The target was a DUF1697 domain-containing protein from Tissierellia bacterium.

Target sequence: MHPYVAFFNEDVPLRQLKDSLENDGFENIDILHFAGGLVFDTENYGDEAATKLEHILEEEFDEDGFVIVRSRVRLSRLLQENPLLDECQEYRTRFLLFERPLIDSRKQAALAWAEPHPSFRLRFGREGGYLCFKGETDRLKRGLSQIEEKLRQPALAVTEDMVERAIEVVGEHEARLEASL

Starting minibinder sequence: QLDPEEYYEAFEKEKKNYEKRLRKKAKKSGESDEDVDDELEKVVTKFDRLMERIEDFDDEDAQEEFEELMQELQQ

Predicted structure:
Amino acid sequence: MHPYVAFFNEDVPLRQLKDSLENDGFENIDILHFAGGLVFDTENYGDEAATKLEHILEEEFDEDGFVIVRSRVRLSRLLQENPLLDECQEYRTRFLLFERPLIDSRKQAALAWAEPHPSFRLRFGREGGYLCFKGETDRLKRGLSQIEEKLRQPALAVTEDMVERAIEVVGEHEARLEASL
Amino acid sequence: QLDPEEYYEAFEKEKKNYEKRLRKKAKKSGESDEDVDDELEKVVTKFDRLMERIEDFDDEDAQEEFEELMQELQQ
Repeated sequence: MHPYVAFFNEDVPLRQLKDSLENDGFENIDILHFAGGLVFDTENYGDEAATKLEHILEEEFDEDGFVIVRSRVRLSRLLQENPLLDECQEYRTRFLLFERPLIDSRKQAALAWAEPHPSFRLRFGREGGYLCFKGETDRLKRGLSQIEEKLRQPALAVTEDMVERAIEVVGEHEARLEASL
Repeated sequence: QLDPEEYYEAFEKEKKNYEKRLRKKAKKSGESDEDVDDELEKVVTKFDRLMERIEDFDDEDAQEEFEELMQELQQ
């Protein structure tokens, strides 16, 4: 039994989804109220859990979005390895999560797109991407659209607070599972 | 047993070498860069699963499978 967090690229009715998961190998489900995510325990690997969630969303909620599932270890690595930490004081920051691996040539294309735009700073690491931007949320959406085009896959953008909260709640699940040995 | 950092470093080194060989072969054979990208995606997906098994599941078999993956990349 291992704890994970799931993030969703679309607004998902999380209360109804939680109720639908009770018989599908998801246990001890907590809703991340401000993040739009779910924390749960499962015997499945993270990508298997993501596939199950996507199927349930499609079949029971007529949603065709994607789901990203992460362990605390992967989220902690994402947070700790932020190469833009000191470069974005006057920027707003998003961490970028991806369903599929990033190809180096596509990463280079996204970086080349961002380079001449002073309103964006973009970097990639082992666990995802890091985007700093200036201005309103509309600027974020336009920047993400370009990044997704270069990477040839969607990006799920989360805030540092969402990542930190997910790490905290998954850590609470880990502690409860350890205590139940 | 390697720590997670050592697994990542070893994999990245071999993946870069493998990619160079695949792209060189693709130029000679007329295979597309998209075919090479698809192969690399499969390889990284395998590695990501092995790291989850090692880091989260303490799966002893994953270490041997990692060595098999490294051998495949060195072919």

All structures and outcomes described here were computed, and none was tested experimentally.

The first round placed glutamine in place of Arg23 and histidine in place of Phe57 in the binder. Predicted affinity was essentially unchanged, and the starting design remained the baseline. Arg23, in helix 1, had only grazed the target's Ile103, and glutamine made no lasting contact. His57, in a loop, kept phenylalanine's packing against the target's His2 and Tyr45 and added hydrogen bonds to His2 and Tyr4.

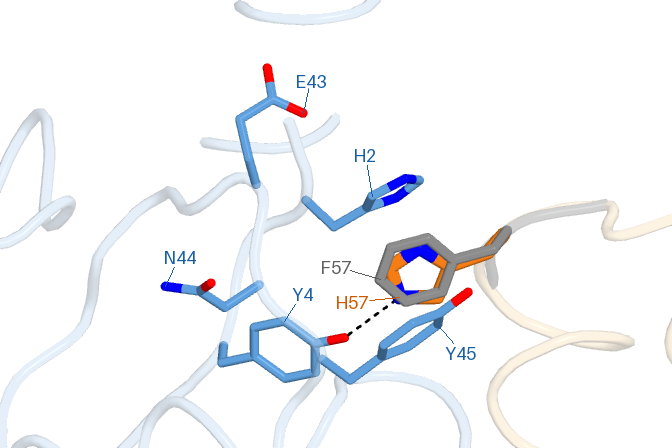
Histidine (orange) in place of Phe57 (gray), with target residues in blue, including His2, Tyr4 and Tyr45. Throughout, dashed lines are the polar contacts of just the one model drawn; some don't hold up in repeat predictions, and the text doesn't count them.

The next round tried histidine in place of Phe57 alone. Predicted affinity increased, and this design became the baseline. The same contacts formed, suggesting that the site favored a ring able both to pack and to hydrogen-bond. Elsewhere, the binder's Lys15 gained a salt bridge to the target's Asp104, while its Asp37 traded a salt bridge with Arg106 for a hydrogen bond to Ser105. By comparison, Gln23 had apparently cancelled the benefit in the first round.

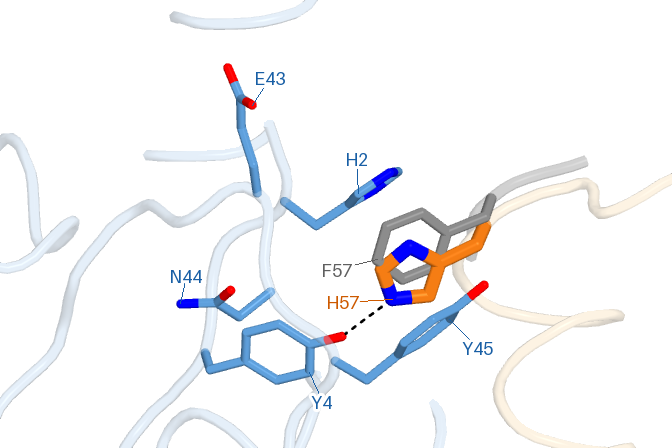
Histidine in place of Phe57, near the target's His2, Tyr4 and Tyr45.

With asparagine in place of Glu52, in helix 2, the modelled interaction got stronger, and the substitution was carried forward. Glutamate had packed against the target's Tyr45 and hydrogen-bonded to Tyr4 and the Gly46 backbone, but lay close to the negatively charged Asp47. Asparagine instead packed against and hydrogen-bonded to the target's Arg74. Relief of charge repulsion may have outweighed the lost contacts.

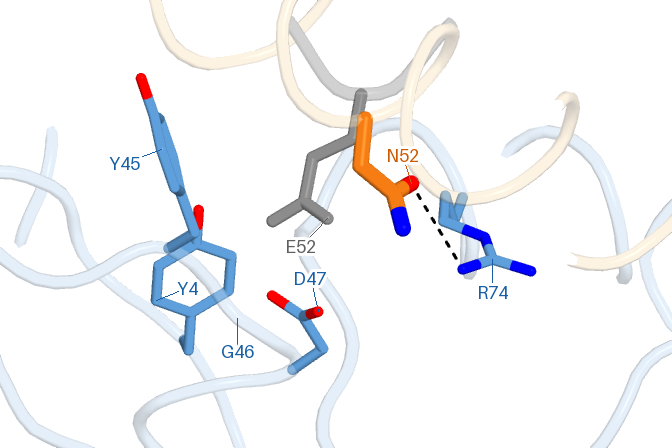
Asparagine in place of Glu52, among the target's Tyr4, Tyr45, Gly46, Asp47 and Arg74.

Tyrosine in place of Asp37 and leucine in place of Arg49, both in helix 2, were expected to reduce affinity sharply and were discarded. Asp37 had contacted the target's Ile103 and Ser105, and Arg49 had formed a salt bridge with Asp47. The variant could not be positioned reliably on the target, so its contacts offered no explanation, and neither substitution could be singled out.

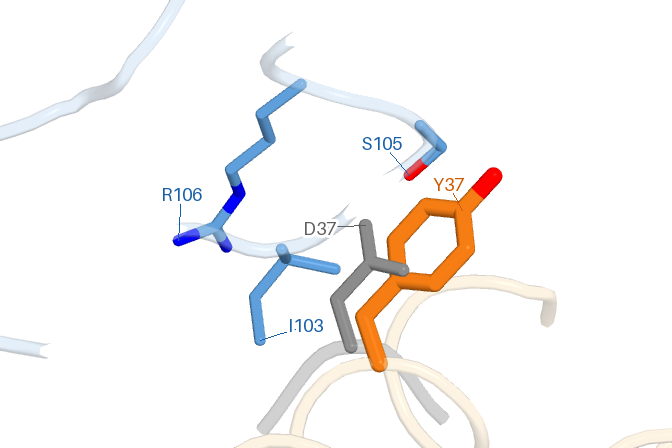
Tyrosine in place of Asp37, with the target's Ile103, Ser105 and Arg106.

Round five combined phenylalanine in place of Tyr8 with glutamate in place of Asp56. The design was expected to be a stronger binder and became the baseline. In helix 1, Phe8 rested against the target's Arg77 as well as Arg126, which tyrosine had already contacted. Glu56 preserved the backbone hydrogen bond to the target's His2 and the hydrogen bonds to Tyr4 and Ser71, and its longer side chain also packed against the latter pair. Added packing at either site, or both, could have accounted for the gain.

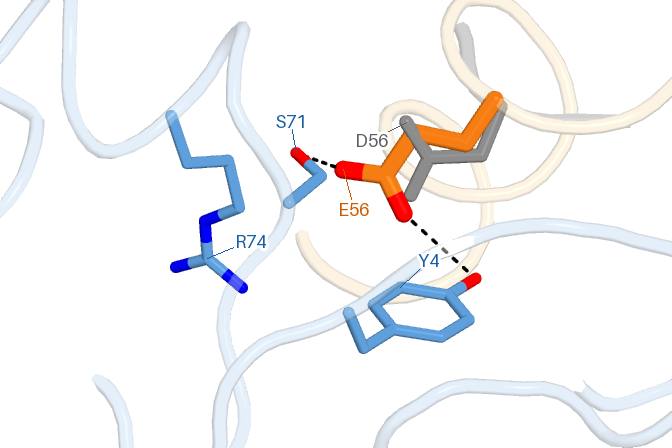
Glutamate in place of Asp56, beside the target's Tyr4, Ser71 and Arg74.

Tyrosine in place of Glu41, together with histidine in place of Arg49, left predicted binding about the same, and neither was kept. Glu41 had formed salt bridges with the target's Arg100 and Arg106, whereas tyrosine hydrogen-bonded to Arg100 and packed against it and Ile103. His49 exchanged arginine's salt bridges with the target's Asp47 and Glu48 for a hydrogen bond to Asp47 and packing on Tyr45. The new contacts may have compensated for the lost charge pairs.

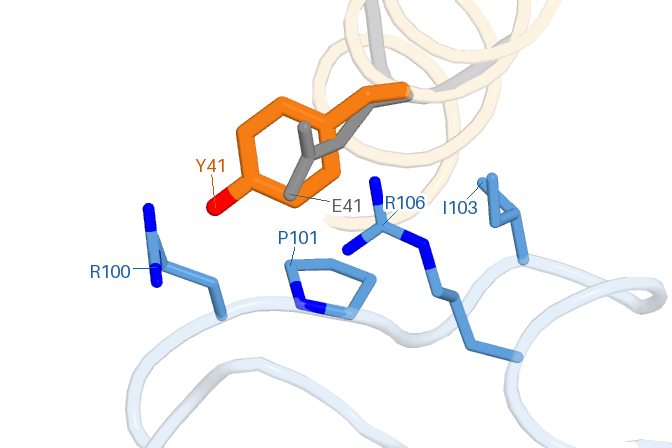
Tyrosine in place of Glu41, near the target's Arg100, Pro101, Ile103 and Arg106.

With lysine in place of Arg23 and aspartate in place of Glu55, predicted affinity decreased steeply, so the baseline stood. Lysine lost a marginal contact with the target's Ser105, while Asp55 retained the salt bridge to Arg77. These small differences did not explain the loss, which could have come from either substitution.

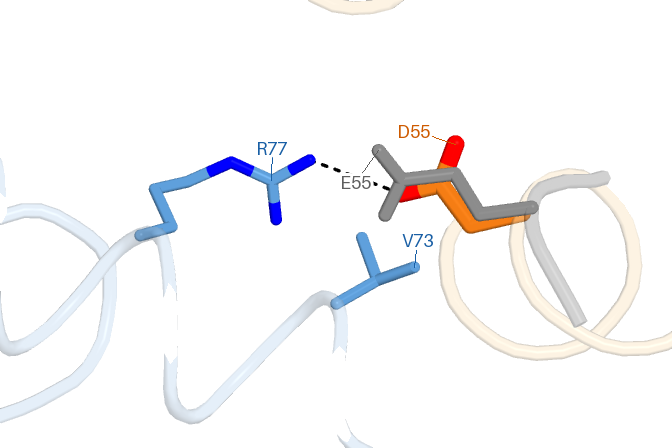
Aspartate in place of Glu55, with the target's Val73 and Arg77.

Round eight paired tyrosine in place of Asp37 with tyrosine in place of Val44. Predicted binding was much weaker, and both were dropped. Tyr37 packed against the target's Ile103 and Arg106 but lacked the hydrogen bond to Ser105. Tyr44, like valine, lay against the target's Pro101 and Ile103. Elsewhere, the binder's Phe8 lost its packing on Arg77, and its Asp48 no longer packed on Pro101, hinting that one or both bulky rings had shifted the binder.

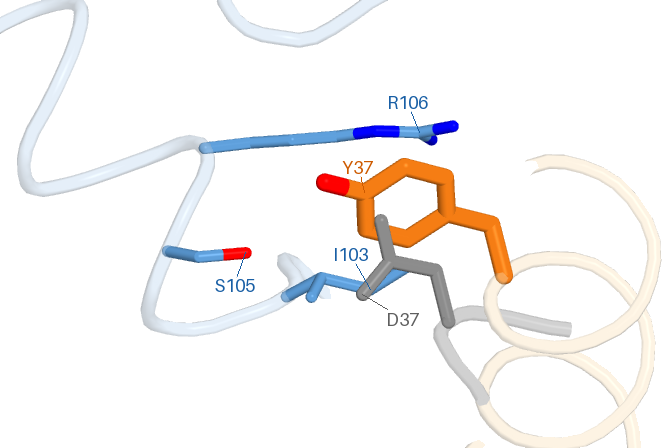
Tyrosine in place of Asp37, alongside the target's Ile103, Ser105 and Arg106.

Histidine in place of Asp48, in helix 2, made the modelled interaction far weaker and was not retained. Aspartate had formed a salt bridge with the target's Arg74 and packed against Pro101, whereas histidine merely brushed Pro101 and Arg126. A compact, negatively charged side chain probably suited this arginine-flanked site better.

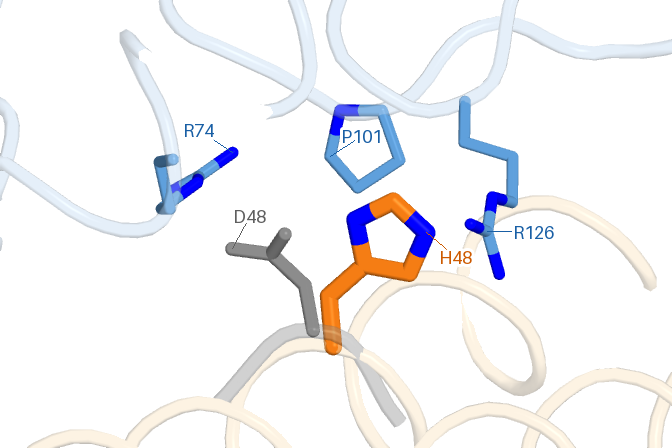
Histidine in place of Asp48, near the target's Arg74, Pro101 and Arg126.

Glutamine in place of Glu19, in helix 1, was expected to reduce affinity and was set aside. Glutamate had sat near the like charge of the target's Asp104, with which glutamine made only glancing contact. Removing an apparent repulsion therefore did not help here, and the contacts did not reveal why.

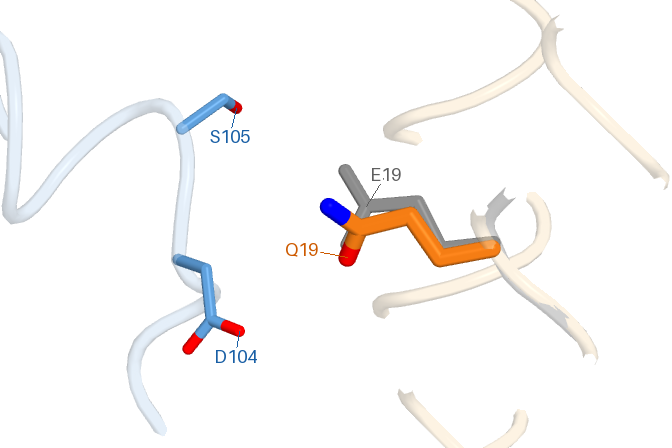
Glutamine in place of Glu19, near the target's Asp104 and Ser105.

Glutamine in place of Glu68 had little effect on predicted affinity, and the baseline was unchanged. Neither side chain at this helix 3 position engaged the target consistently, which probably explained why its charge mattered little.

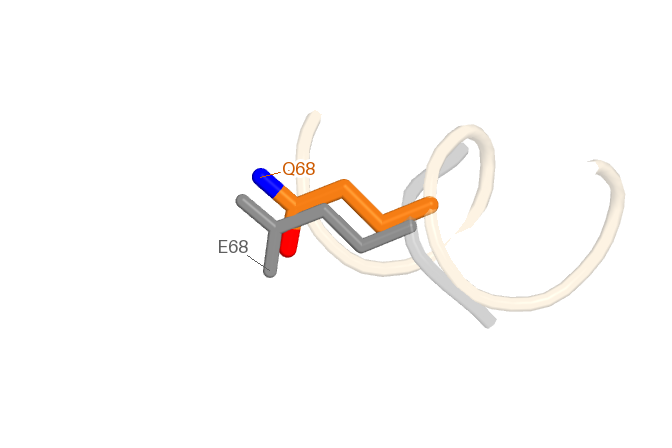
Glutamine in place of Glu68, with no target residue near enough to draw.

With glutamine in place of Asp33, predicted binding held steady, and the substitution was not adopted. Although this position lay in helix 2, which supplied much of the interface, neither residue made a persistent contact with the target.

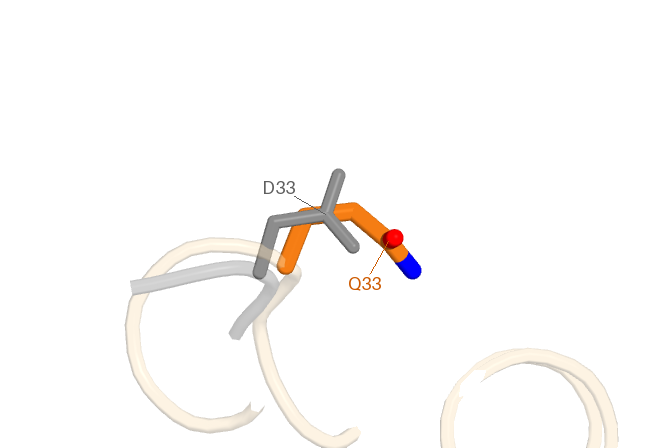
Glutamine in place of Asp33, with no target residue close enough to show.

Serine in place of Asp37 gave a design expected to be a much weaker binder, and aspartate was retained. Serine kept the hydrogen bond to the target's Ser105 but lost the packing against Ile103. New contacts from the binder's Glu34 to Arg106 and from its Glu41 to Ile103 did not compensate. Since both Tyr37 designs had also fared poorly, albeit with a second substitution, the site may have needed aspartate's size, its negative charge near the target's Arg106, or both.

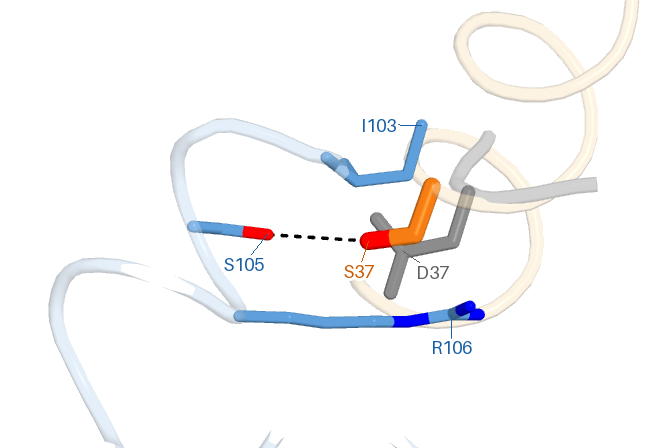
Serine in place of Asp37, with the target's Ile103, Ser105 and Arg106.

With aspartate in place of Glu41, predicted affinity decreased, leaving the baseline as it was. The salt bridges to the target's Arg100 and Arg106 persisted, so the contacts alone did not account for the result. Reach may have mattered, since aspartate is shorter than both glutamate and the tyrosine tolerated in round six.

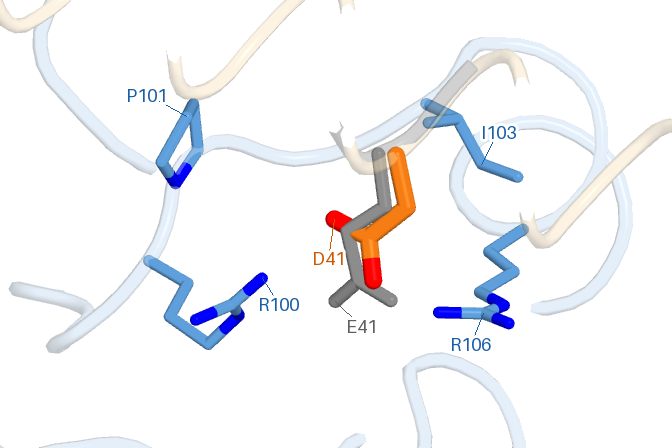
Aspartate in place of Glu41, near the target's Arg100, Pro101, Ile103 and Arg106.

Isoleucine in place of Leu40 left the modelled interaction about as strong as before and was not kept. Leucine had scarcely reached the target's Ile103, whereas isoleucine packed against it, as did the binder's neighboring Glu41. This extra packing brought no evident advantage.

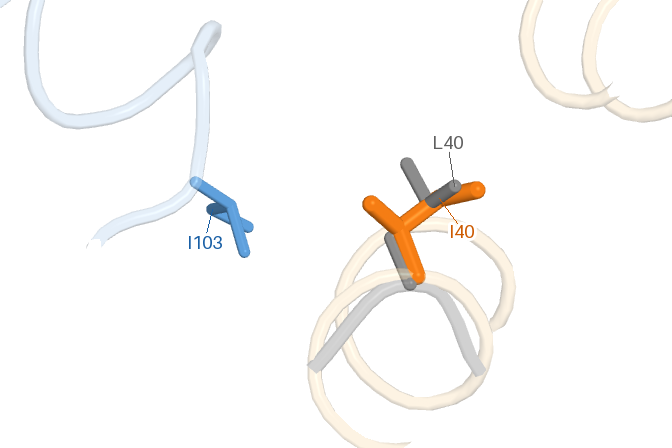
Isoleucine in place of Leu40, beside the target's Ile103.

The best design overall came from round five and carried Phe8, Asn52, Glu56 and His57. It had a confidently modelled interface and was expected to be a much stronger binder than the starting design.

Final sequence: QLDPEEYFEAFEKEKKNYEKRLRKKAKKSGESDEDVDDELEKVVTKFDRLMNRIEEHDDEDAQEEFEELMQELQQ

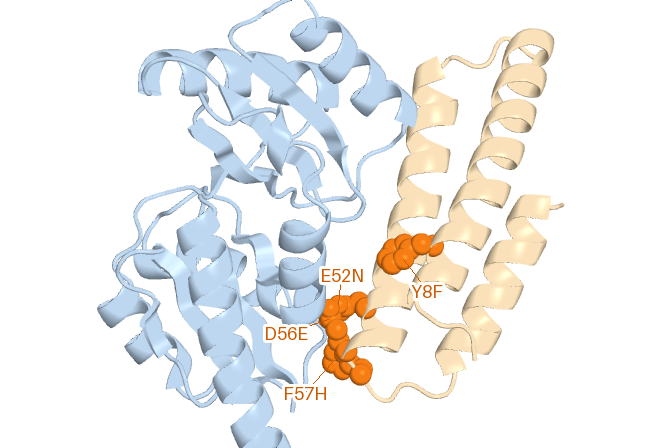
The final complex, with the target in pale blue, the binder in pale orange and the substituted side chains as orange spheres.

The predictions favored a binder that presented acidic side chains from helix 2 to the target's arginine-rich surface. The clearest preferences were for Asp48 against the target's Arg74 and Pro101, Asp37 against Ile103 and Ser105, and the longer Glu41 over aspartate against Arg100 and Arg106. The binder's Glu55 paired with Arg77, and its Val44 covered Pro101 and Ile103, although neither was tested alone. At the target's His2, Tyr4 and Tyr45, a hydrogen-bonding ring was favored at binder position 57. Neutral asparagine was preferred to glutamate at position 52, near the target's Asp47, even though it made no steady contact in the final model. Phe8 and Glu56, which added packing, were favored as a pair.

The predictions argued against serine at binder position 37, histidine at 48, aspartate at 41 and glutamine at 19. They also disfavored Tyr37 combined with Tyr44 or Leu49, and Lys23 combined with Asp55, while the substitutions tried at positions 33, 40 and 68 made little difference.